# Fitting an antibody to an Smr domain

Our target, an Smr domain-containing protein from Alphaproteobacteria: MDVSQVFDLNGKGAVEALALVEAALQEQRRDEEVKLWFKFDPPQPGGGETLFQPVGRRLRDAIKHGHAVRAMPAQGGGWIVRLAAKVR

Our starting antibody Fv: VH: EVKLDETGGGLVQPGRPMKLSCVASGFNLRNFRINWVRQSPEKGLEWVAQIIFFGDSTETYYSDSVKGRFTISRDDSKSSVYLQMNNLRVEDMGIYYCTGFQKYLDYWGQGTSVTVSS VL: DVVMTQTPLSLPVSLGDQASISCRSSQSLLSSLGFNNLRWYLQKPGQSPKVLIYKASNRASGVPDRFSGSGSGTDFTLKISRVEAEDLGVYFCSQDLDDHETFGGGTKLEIK

Backbone model:
């Protein structure tokens, strides 16, 4: 399974970033699982919170509610999420 | 400097437990995907377990060969990840590495040796 | 799991020779974004593996330019243009397609 869409969140505050994440999670009519990349620079090693934690928390909730199958830190920064198949 | 240090290996009899530790320095564990990978002459490098941090919660994953016997966990106050290995088998013997990555670069500890023998 | 197959298993060389190691994956490692999810590692005796190449062709920081990676999809090659003593050890390829790493069986680069 390959990344179907990239959402570049660099330069966005947490409120705007989470709104884009929410829209991406809620929208999609799809017959099969899709993989999304919420792209942003990773935090510095040993550094504090950026978008990584709040986006991660939202994606974990998506897993708990069956909307996402899996989420993981992206190699290129941010999060990769695999969304469950959804029928309208 | 980013560093991962494994401890806890040694000699253990088949059927017995052992707990490995991985201490991270220069890392915020909450920003990483952490794995245990083991190496043996017979099977080479083999992924064992993974923990992914979602703020204060986690998701854990295991290879089929260890599922139900091994448990990966964390202690954020000690900047540590653990691998609890129960009911060890001769096939589990090898050097165990703690690994993480950020921005396509992998970080590996020095490894800790696990010998499973009667 | 994605199976990684390396050849050769052992590669005897003389210092100064060119060396070439092949890695093949059971699935395409090419993303729709145009990069390949393939890494090369060197493990020197008594040490843990260290990344040499990521995204199939990008050298990690501090890796000499005599190391080059190429290939795409399922077939990849690591080349060492002039082998030095510090290059001896076991080379591994690996993939990580958004789950966990799987590794090739290794290629031992040694003096003949």
């Amino acid at each position: 399974m390959d990344v179907s869409q990239v959402f570049d969140l660099n330069g966005k505050g947490a409120v705007e970033a989470l709104a884009l994440v929410e829209a991406a999670l809620q929208e999609q009519r799809r017959d099969e699982e899709v993989k999304l990349w919420f792209k942003f620079d990773p935090p510095q090693p040993g550094g504090g919170e950026t978008l990584f934690q709040p986006v991660g928390r939202r994606l974990r909730d998506a897993i708990k509610h069956g909307h996402a199958v899996r989420a993981m830190p992206a190699q290129g920064g941010g999060w990769i999420v695999r969304l469950a198949a959804k029928v309208r | 400097e980013v560093k991962l240090d494994e401890t806890g290996g040694g000699l253990v009899q088949p059927g017995r437990p052992m707990k490995l530790s991985c201490v991270a320095s220069g890392f915020n564990l909450r920003n990483f995907r952490i794995n245990w990978v083991r190496q043996s002459p017979e099977k080479g490098l083999e992924w064992v377990a993974q923990i992914i941090f979602f703020g204060d919660s986690t998701e854990t994953y295991y290879s089929d060969s260890v599922k139900g016997r091994f448990t990966i966990s964390r202690d954020d106050s000690k900047s540590s990840v653990y691998l609890q290995m129960n009911n060890l088998r001769v096939e589990d013997m090898g050097i165990y590495y703690c690994t993480g990555f950020q921005k396509y670069l992998d970080y590996w500890g020095q490894g800790t040796s696990v010998t499973v023998s009667s | 799991d994605v199976v990684m197959t390396q050849t050769p298993l052992s590669l005897p060389v003389s210092l100064g020779d060119q060396a070439s190691i092949s890695c093949r994956s059971s699935q395409s490692l090419l993303s729709s974004l145009g990069f390949n999810n393939l890494r090369w590692y060197l493990q020197k005796p008594g040490q843990s593996p260290k990344v040499l190449i990521y995204k199939a062709s990008n050298r990690a920081s501090g890796v000499p330019d005599r190391f080059s990676g190429s290939g795409s999809g399922t077939d990849f090659t690591l080349k060492i243009s002039r082998v030095e003593a510090e290059d001896l050890g076991v080379y591994f390829c690996s993939q990580d397609l958004d789950d966990h790493e799987t590794f090739g069986g290794g290629t031992k680069l040694e003096i003949k």

Binder residues carry H: or L: for the heavy or light chain, and target residues have no prefix. Numbering is sequential along each chain, not by an antibody scheme.

The site combines a helix bearing R60, a strand running through R70, M72 and P73, the loop at Q75, and the N-terminus. CDR-H2 lies against the helix and W79, CDR-H3 meets Q75, and the light chain reaches D2, K35 and W37. Every structure and binding effect we discuss is computed rather than measured.

## 1. H:N28->L, L:S31->K, L:N37->H

We begin at the rim: H:N28 grazes G46 and G47, L:S31 grazes D2, and L:N37 grazes Q75. Carrying these mutations, the binder is predicted to attach less firmly.

L:K31 packs against D2, but neighboring L:S32 loses its hydrogen bonds to that residue, which may outweigh the gain. The start remains our working design, the best so far.

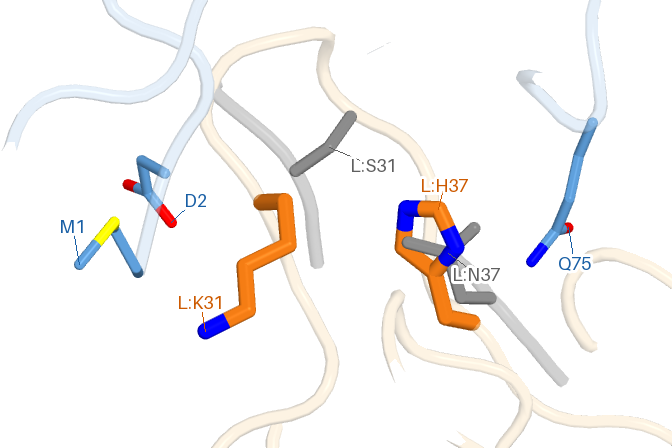
L:S31->K and L:N37->H near M1, D2 and Q75, with old side chains gray, new ones orange and target residues blue. The close-ups each come from a single predicted structure, whose polar contacts are dashed; the text goes by what most predictions agree on, which may be fewer bonds.

## 2. H:S57->E, H:T58->S, H:K103->N

H:S57 and H:T58 brush R60. H:K103 forms a salt bridge with D41, packs on P42 and bonds backbone to backbone with Q75. Together, these mutations likely favor complex formation.

H:N103 merely skims Q75, but H:E57 forms salt bridges with R60 and K64. An acid facing this basic helix plausibly repays the loss. This becomes the working design.

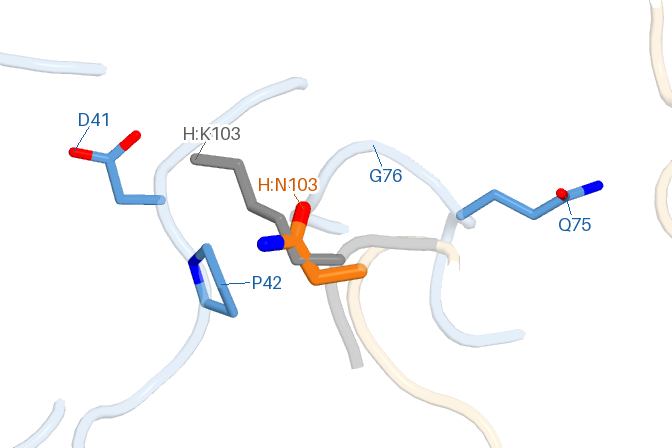
H:K103->N beside D41, P42, Q75 and G76.

## 3. H:Y104->L, L:L30->F, L:L33->W

H:Y104 packs on Q75 and G76 and makes a backbone bond with Q75. L:L30 skims D2, and L:L33 rests on V6 and W37. Given these mutations, predicted binding drops sharply.

H:L104 retains only packing on Q75. L:W33 reaches V3, W37 and I80, while L:S32 releases D2. A weakened hold on the loop and crowding near the N-terminus could both contribute. We discard the variant.

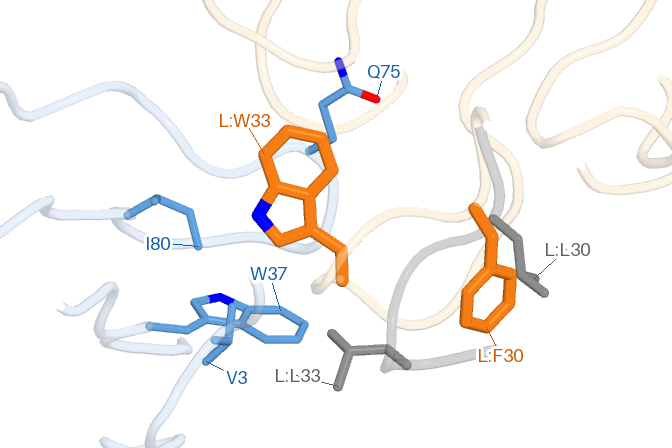
L:L33->W and L:L30->F with V3, W37, Q75 and I80, the earlier binder superposed.

## 4. H:Q102->E, H:N103->L, L:S32->T

H:Q102 packs on P42, H:N103 skims Q75, and L:S32 hydrogen-bonds to D2 and V3. We change all three, and the computed outcome is a decline in binding.

L:T32 keeps the bonds involving backbone, and H:L103 takes over P42. However, H:E102 loses contact and H:Y104 loses its backbone bond with Q75, suggesting a less settled CDR-H3. The working design stands.

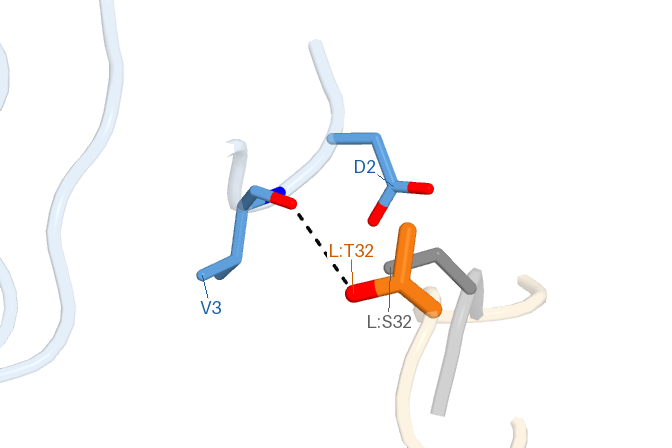
L:S32->T beside D2 and V3.

## 5. H:F101->H, H:Y104->I, L:D98->E

All three original residues meet Q75: the aromatics pack on it, and L:D98 hydrogen-bonds to it while touching I80. Our screen predicts that these mutations weaken binding.

H:H101 loses contact, H:I104 hardly reaches Q75, and L:E98 turns to the M1 backbone. Stripping Q75 of its partners is the likely cost, and we keep none of them.

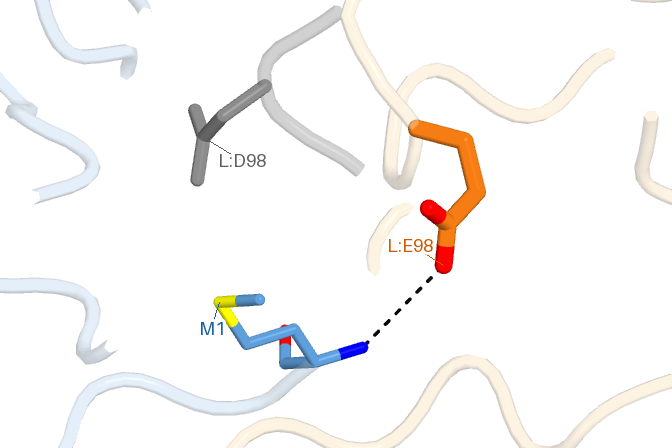
L:D98->E near M1, the earlier binder superposed.

## 6. H:R33->A, H:D106->Q

H:R33 packs on M72 and P73 and bonds to the P73 backbone. H:D106 has no lasting target contact. For this variant, we'd expect stronger binding than the working design's.

H:A33 only brushes P73, and H:Q106 still touches nothing. H:E57 lets go of K64, while L:D98 engages K35 and M1. Perhaps removing a bulky charge from a nonpolar patch helps, though neither mutation is tested alone. Both carry forward.

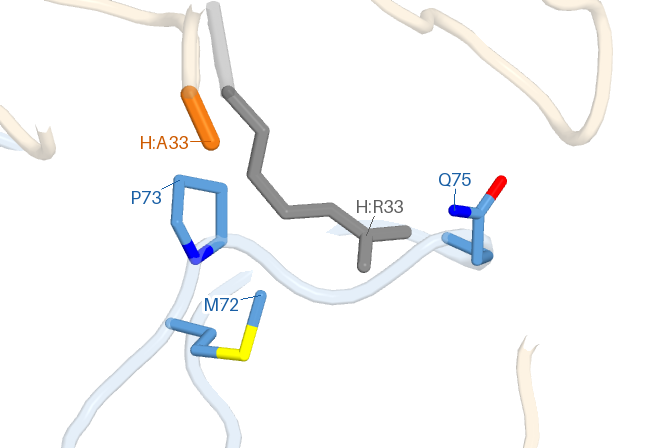
H:R33->A beside M72, P73 and Q75.

## 7. H:L29->I, H:F101->Y, L:S32->M

H:L29 makes no stable target contact, H:F101 packs on P73 and Q75, and L:S32 hydrogen-bonds to D2 and V3. With these mutations, the modelled binder holds the target more firmly.

H:Y101 keeps the packing and adds a hydrogen bond to the P73 backbone, as its hydroxyl allows. L:M32 retains a backbone bond to D2 and packs on V3 and S4, while H:N103 gains a backbone bond with Q75. Any of these may help, and we adopt all three mutations.

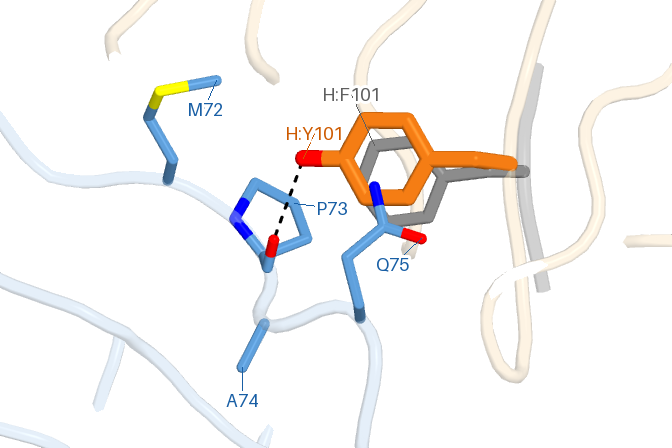
H:F101->Y with M72, P73, A74 and Q75.

## 8. H:N31->D, H:F32->R, H:G55->D

H:N31 packs on F52 and bonds to Q53, as the H:G55 backbone also does. H:F32 grazes P73. These mutations likely disfavor complex formation, and strongly.

The antibody takes a different pose, with H:D31 pairing with R70 and R82 and H:D55 bonding to A71. The added charges may suit the original seat near Q53 poorly. We set them aside.

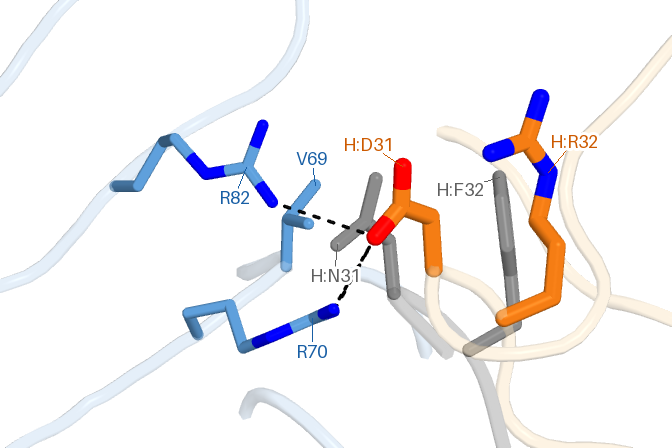
H:N31->D and H:F32->R with V69, R70 and R82, the earlier binder superposed.

## 9. H:F32->E, H:S58->R, H:Y101->F

H:F32 and H:S58 lightly touch P73 and R60, respectively, and H:Y101 bonds to the P73 backbone. Given these mutations, expected binding falls.

H:F101 still packs but loses that bond, and H:N103 loses its bond with Q75. This fits a useful role for the hydroxyl, although placing arginine near R60 could also hurt. We keep the working design.

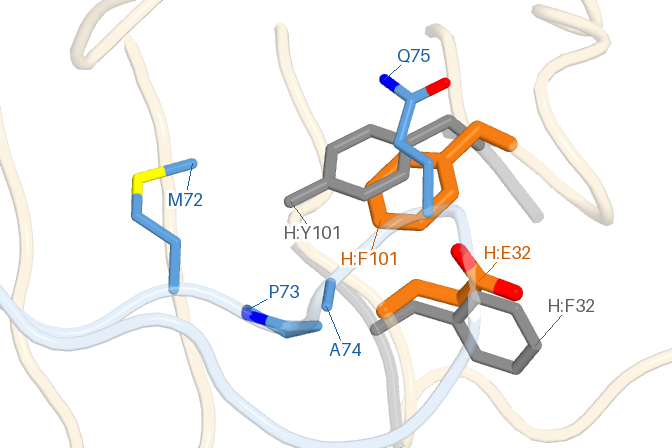
H:Y101->F and H:F32->E with M72, P73, A74 and Q75.

## 10. H:R30->E, H:F32->Q, L:D99->T

The H:R30 backbone bonds to Q53, H:F32 skims P73, and L:D99 forms salt bridges with R70 and R82. We make the three changes, and the predicted result is a steep decline.

L:T99 still packs on R70 but cannot balance the arginines' charge, and H:E30 loses the Q53 bond. Both losses probably matter, and we reject the variant.

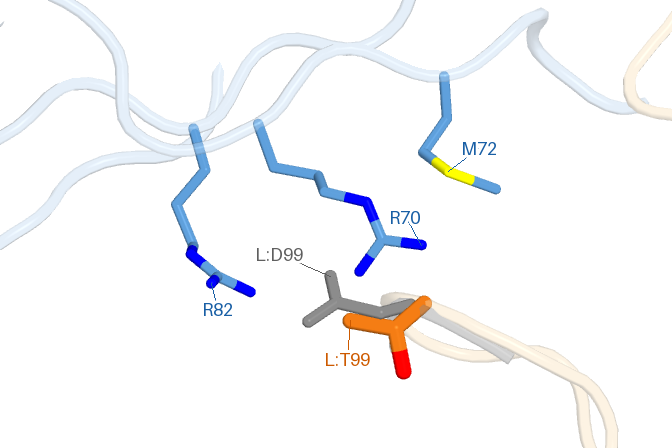
L:D99->T beside R70, M72 and R82.

## 11. H:N31->D, H:E57->S, L:L33->F

H:N31 meets F52 and Q53, H:E57 pairs with R60, and L:L33 packs on V6 and W37. Our screen predicts that these mutations greatly weaken binding.

L:F33 spreads onto Q5, K35, L36 and I80, but the pose shifts. The H:E57 salt bridge goes, along with the bonds from H:Y101 to P73 and H:N103 to Q75. Broader packing apparently cannot replace them, so nothing carries forward.

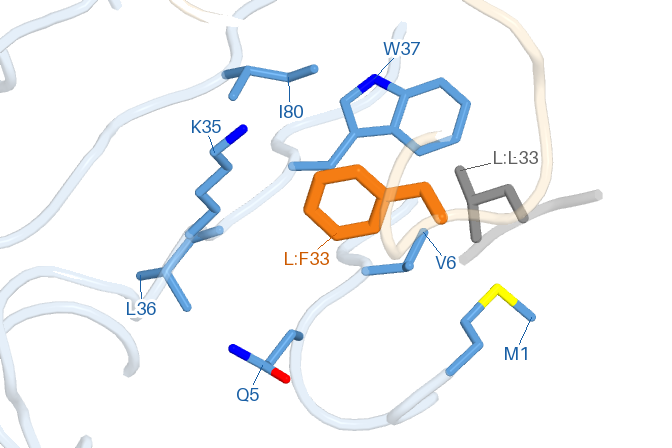
L:L33->F among Q5, V6, K35, L36, W37 and I80, the earlier binder superposed.

## 12. H:I52->K, H:F53->I

H:I52 nestles against M72, P73 and W79, which H:F53 also grazes. We'd expect this variant to bind far more weakly than the working design.

No reliable pose emerges, so we have no new contacts to read. Burying lysine in a hydrophobic patch is a plausible cause, though losing H:F53 may also matter. We discard both.

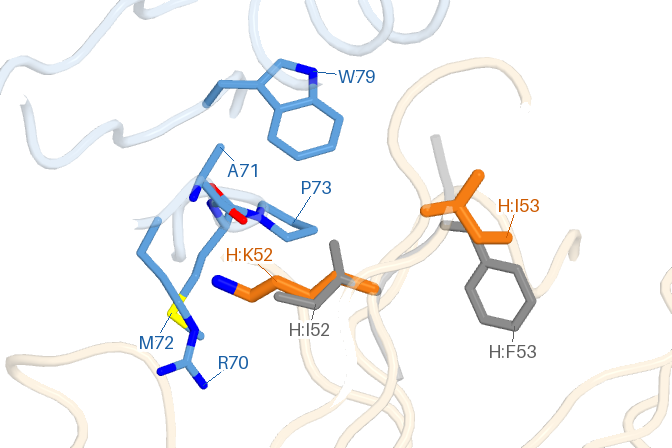
H:I52->K and H:F53->I near M72, P73 and W79, the variant overlaid on the earlier pose.

## 13. H:Y104->R, H:L105->I

H:Y104 covers Q75 and G76 and bonds to Q75 through its backbone, while H:L105 skims Q75. Carrying these mutations, the binder is predicted to attach much less firmly.

It docks elsewhere, with H:R104 near L25, Q26, G66 and H67, and H:I105 on V87. The tyrosine may help anchor the original pose, and we retain the working design.

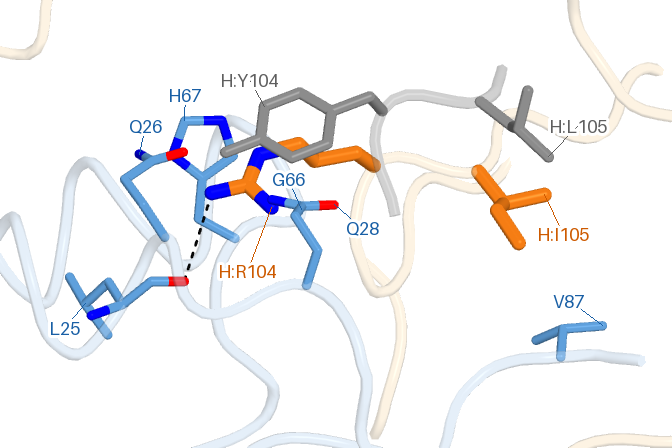
H:Y104->R and H:L105->I with L25, Q26, G66, H67 and V87, the earlier binder superposed.

## 14. H:I52->Y, H:F53->L, L:S31->G

H:I52 packs on M72, P73 and W79, H:F53 brushes W79, and L:S31 brushes D2. These mutations likely disfavor complex formation by a wide margin.

H:Y52 keeps the packing and bonds to the A71 backbone. Yet H:Q50 loses its bond to R70, H:G55 its bond to Q53, and H:E59 its packing on R60. The larger ring may displace CDR-H2. We pass on this variant.

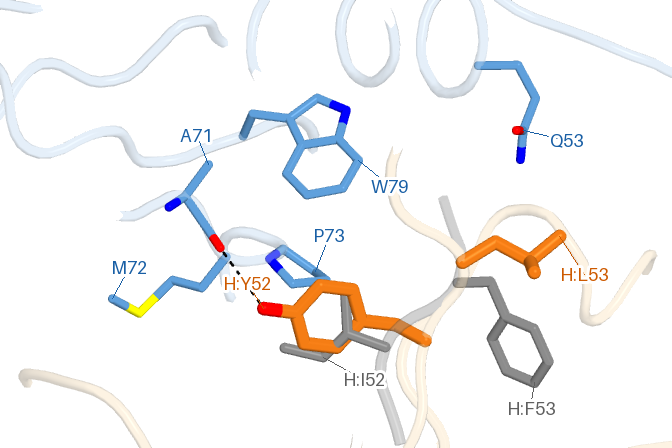
H:I52->Y and H:F53->L with Q53, A71, M72, P73 and W79, the earlier binder superposed.

## 15. H:R30->D, H:F54->W, H:Y101->V

H:R30 bonds to Q53, H:F54 sits among G56, R60, A71 and W79, and H:Y101 holds P73 and Q75. Given these mutations, computed binding drops steeply.

H:W54 additionally reaches L59 and I63, but H:V101 loses P73 and H:D30 loses the Q53 bond. Those losses could mask any benefit of tryptophan. The working design stays.

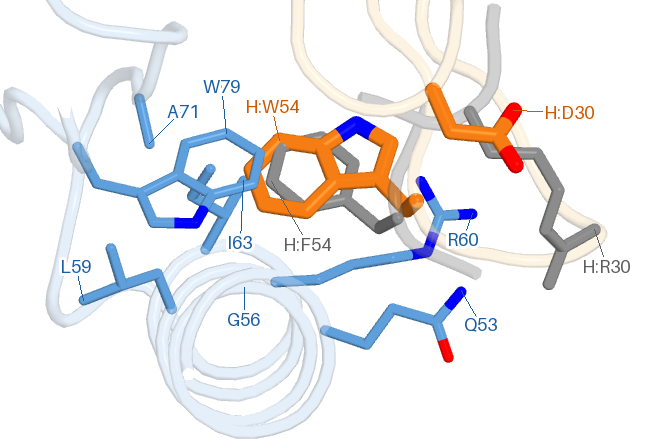
H:F54->W and H:R30->D with Q53, G56, L59, R60, I63, A71 and W79.

## 16. H:Q50->W, H:F53->I, H:E59->Y

H:Q50 hydrogen-bonds to R70, H:F53 grazes W79, and H:E59 pairs with R60 and packs on I63. We replace all three, and the predicted outcome is a large decline.

The complex cannot be placed with confidence. Swapping the arginines' polar partners for bulky rings may be responsible, but H:F53->I also appears in variant 12, which likewise lacks a dependable pose. We keep none of these.

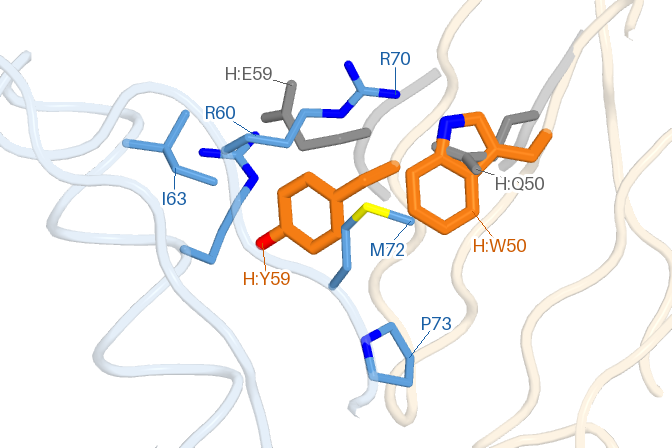
H:E59->Y and H:Q50->W near R60, I63 and R70, the variant overlaid on the earlier pose.

## 17. H:Y104->R, H:L105->P

Again, H:Y104 lies over Q75 and G76, with H:L105 just touching Q75. Our screen predicts that this pair weakens binding substantially.

H:R104 hydrogen-bonds to Q75 but does not pack on the loop, and H:N103 loses its backbone bond. A flexible arginine seems a poor substitute for the ring, and proline may also distort CDR-H3. We decline the pair.

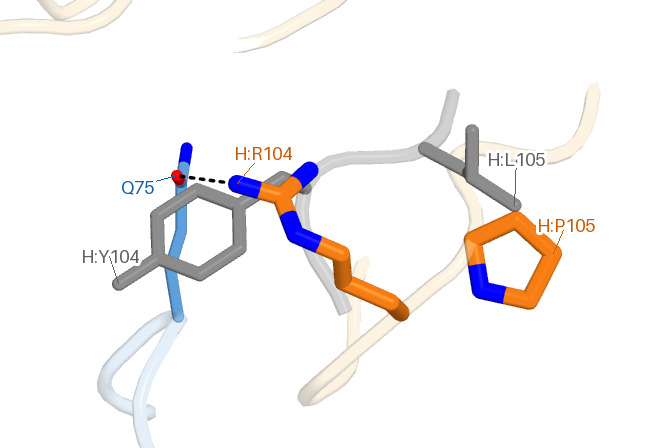
H:Y104->R and H:L105->P near Q75, the earlier binder superposed.

## What this target wants

The best design is variant 7, which includes the mutations of variants 2 and 6. It has a confidently modelled interface and is predicted to bind far better than the start.

Its sequences: VH: EVKLDETGGGLVQPGRPMKLSCVASGFNIRNFAINWVRQSPEKGLEWVAQIIFFGDESETYYSDSVKGRFTISRDDSKSSVYLQMNNLRVEDMGIYYCTGYQNYLQYWGQGTSVTVSS VL: DVVMTQTPLSLPVSLGDQASISCRSSQSLLSMLGFNNLRWYLQKPGQSPKVLIYKASNRASGVPDRFSGSGSGTDFTLKISRVEAEDLGVYFCSQDLDDHETFGGGTKLEIK

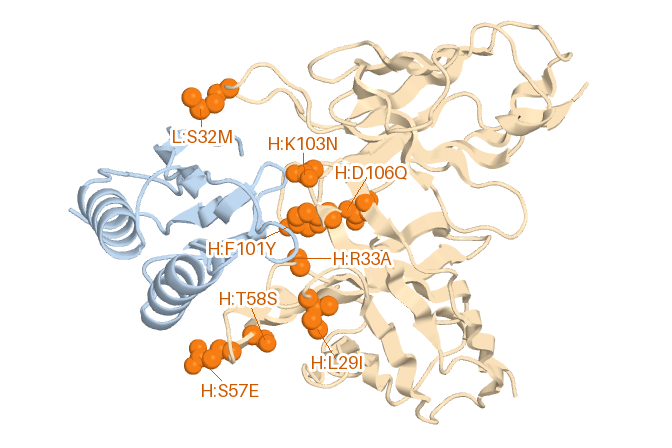
The final complex, with the target pale blue, the binder pale orange and side chains differing from the start as orange spheres.

Because mutations arrive in groups, individual preferences remain inferences. The predictions favor a hydrophobic center, with compact H:I52 on M72, P73 and W79, aromatic H:F54 against the helix, and small H:A33 beside P73. Around it, they favor acids facing basic residues: H:E57 and H:E59 at R60, L:D99 at R70 and R82, and L:D98 at K35.

At the Q75 loop, they favor tyrosine at both H:101 and H:104, supported by hydrogen bonds from the H:N103 backbone, L:R39 and L:D96. At the edges, they favor H:R30, H:N31 and H:G55 bonding to Q53, and aliphatic L:M32 and L:L33 near the N-terminus and W37.

They argue against charge or extra bulk at H:52, replacing H:F53 or either CDR-H3 tyrosine, acids at H:30 to H:32, large rings at L:33, and removing the acids that face arginines. On this surface, a side chain that touches more is a poor trade when its neighbors lose their hold.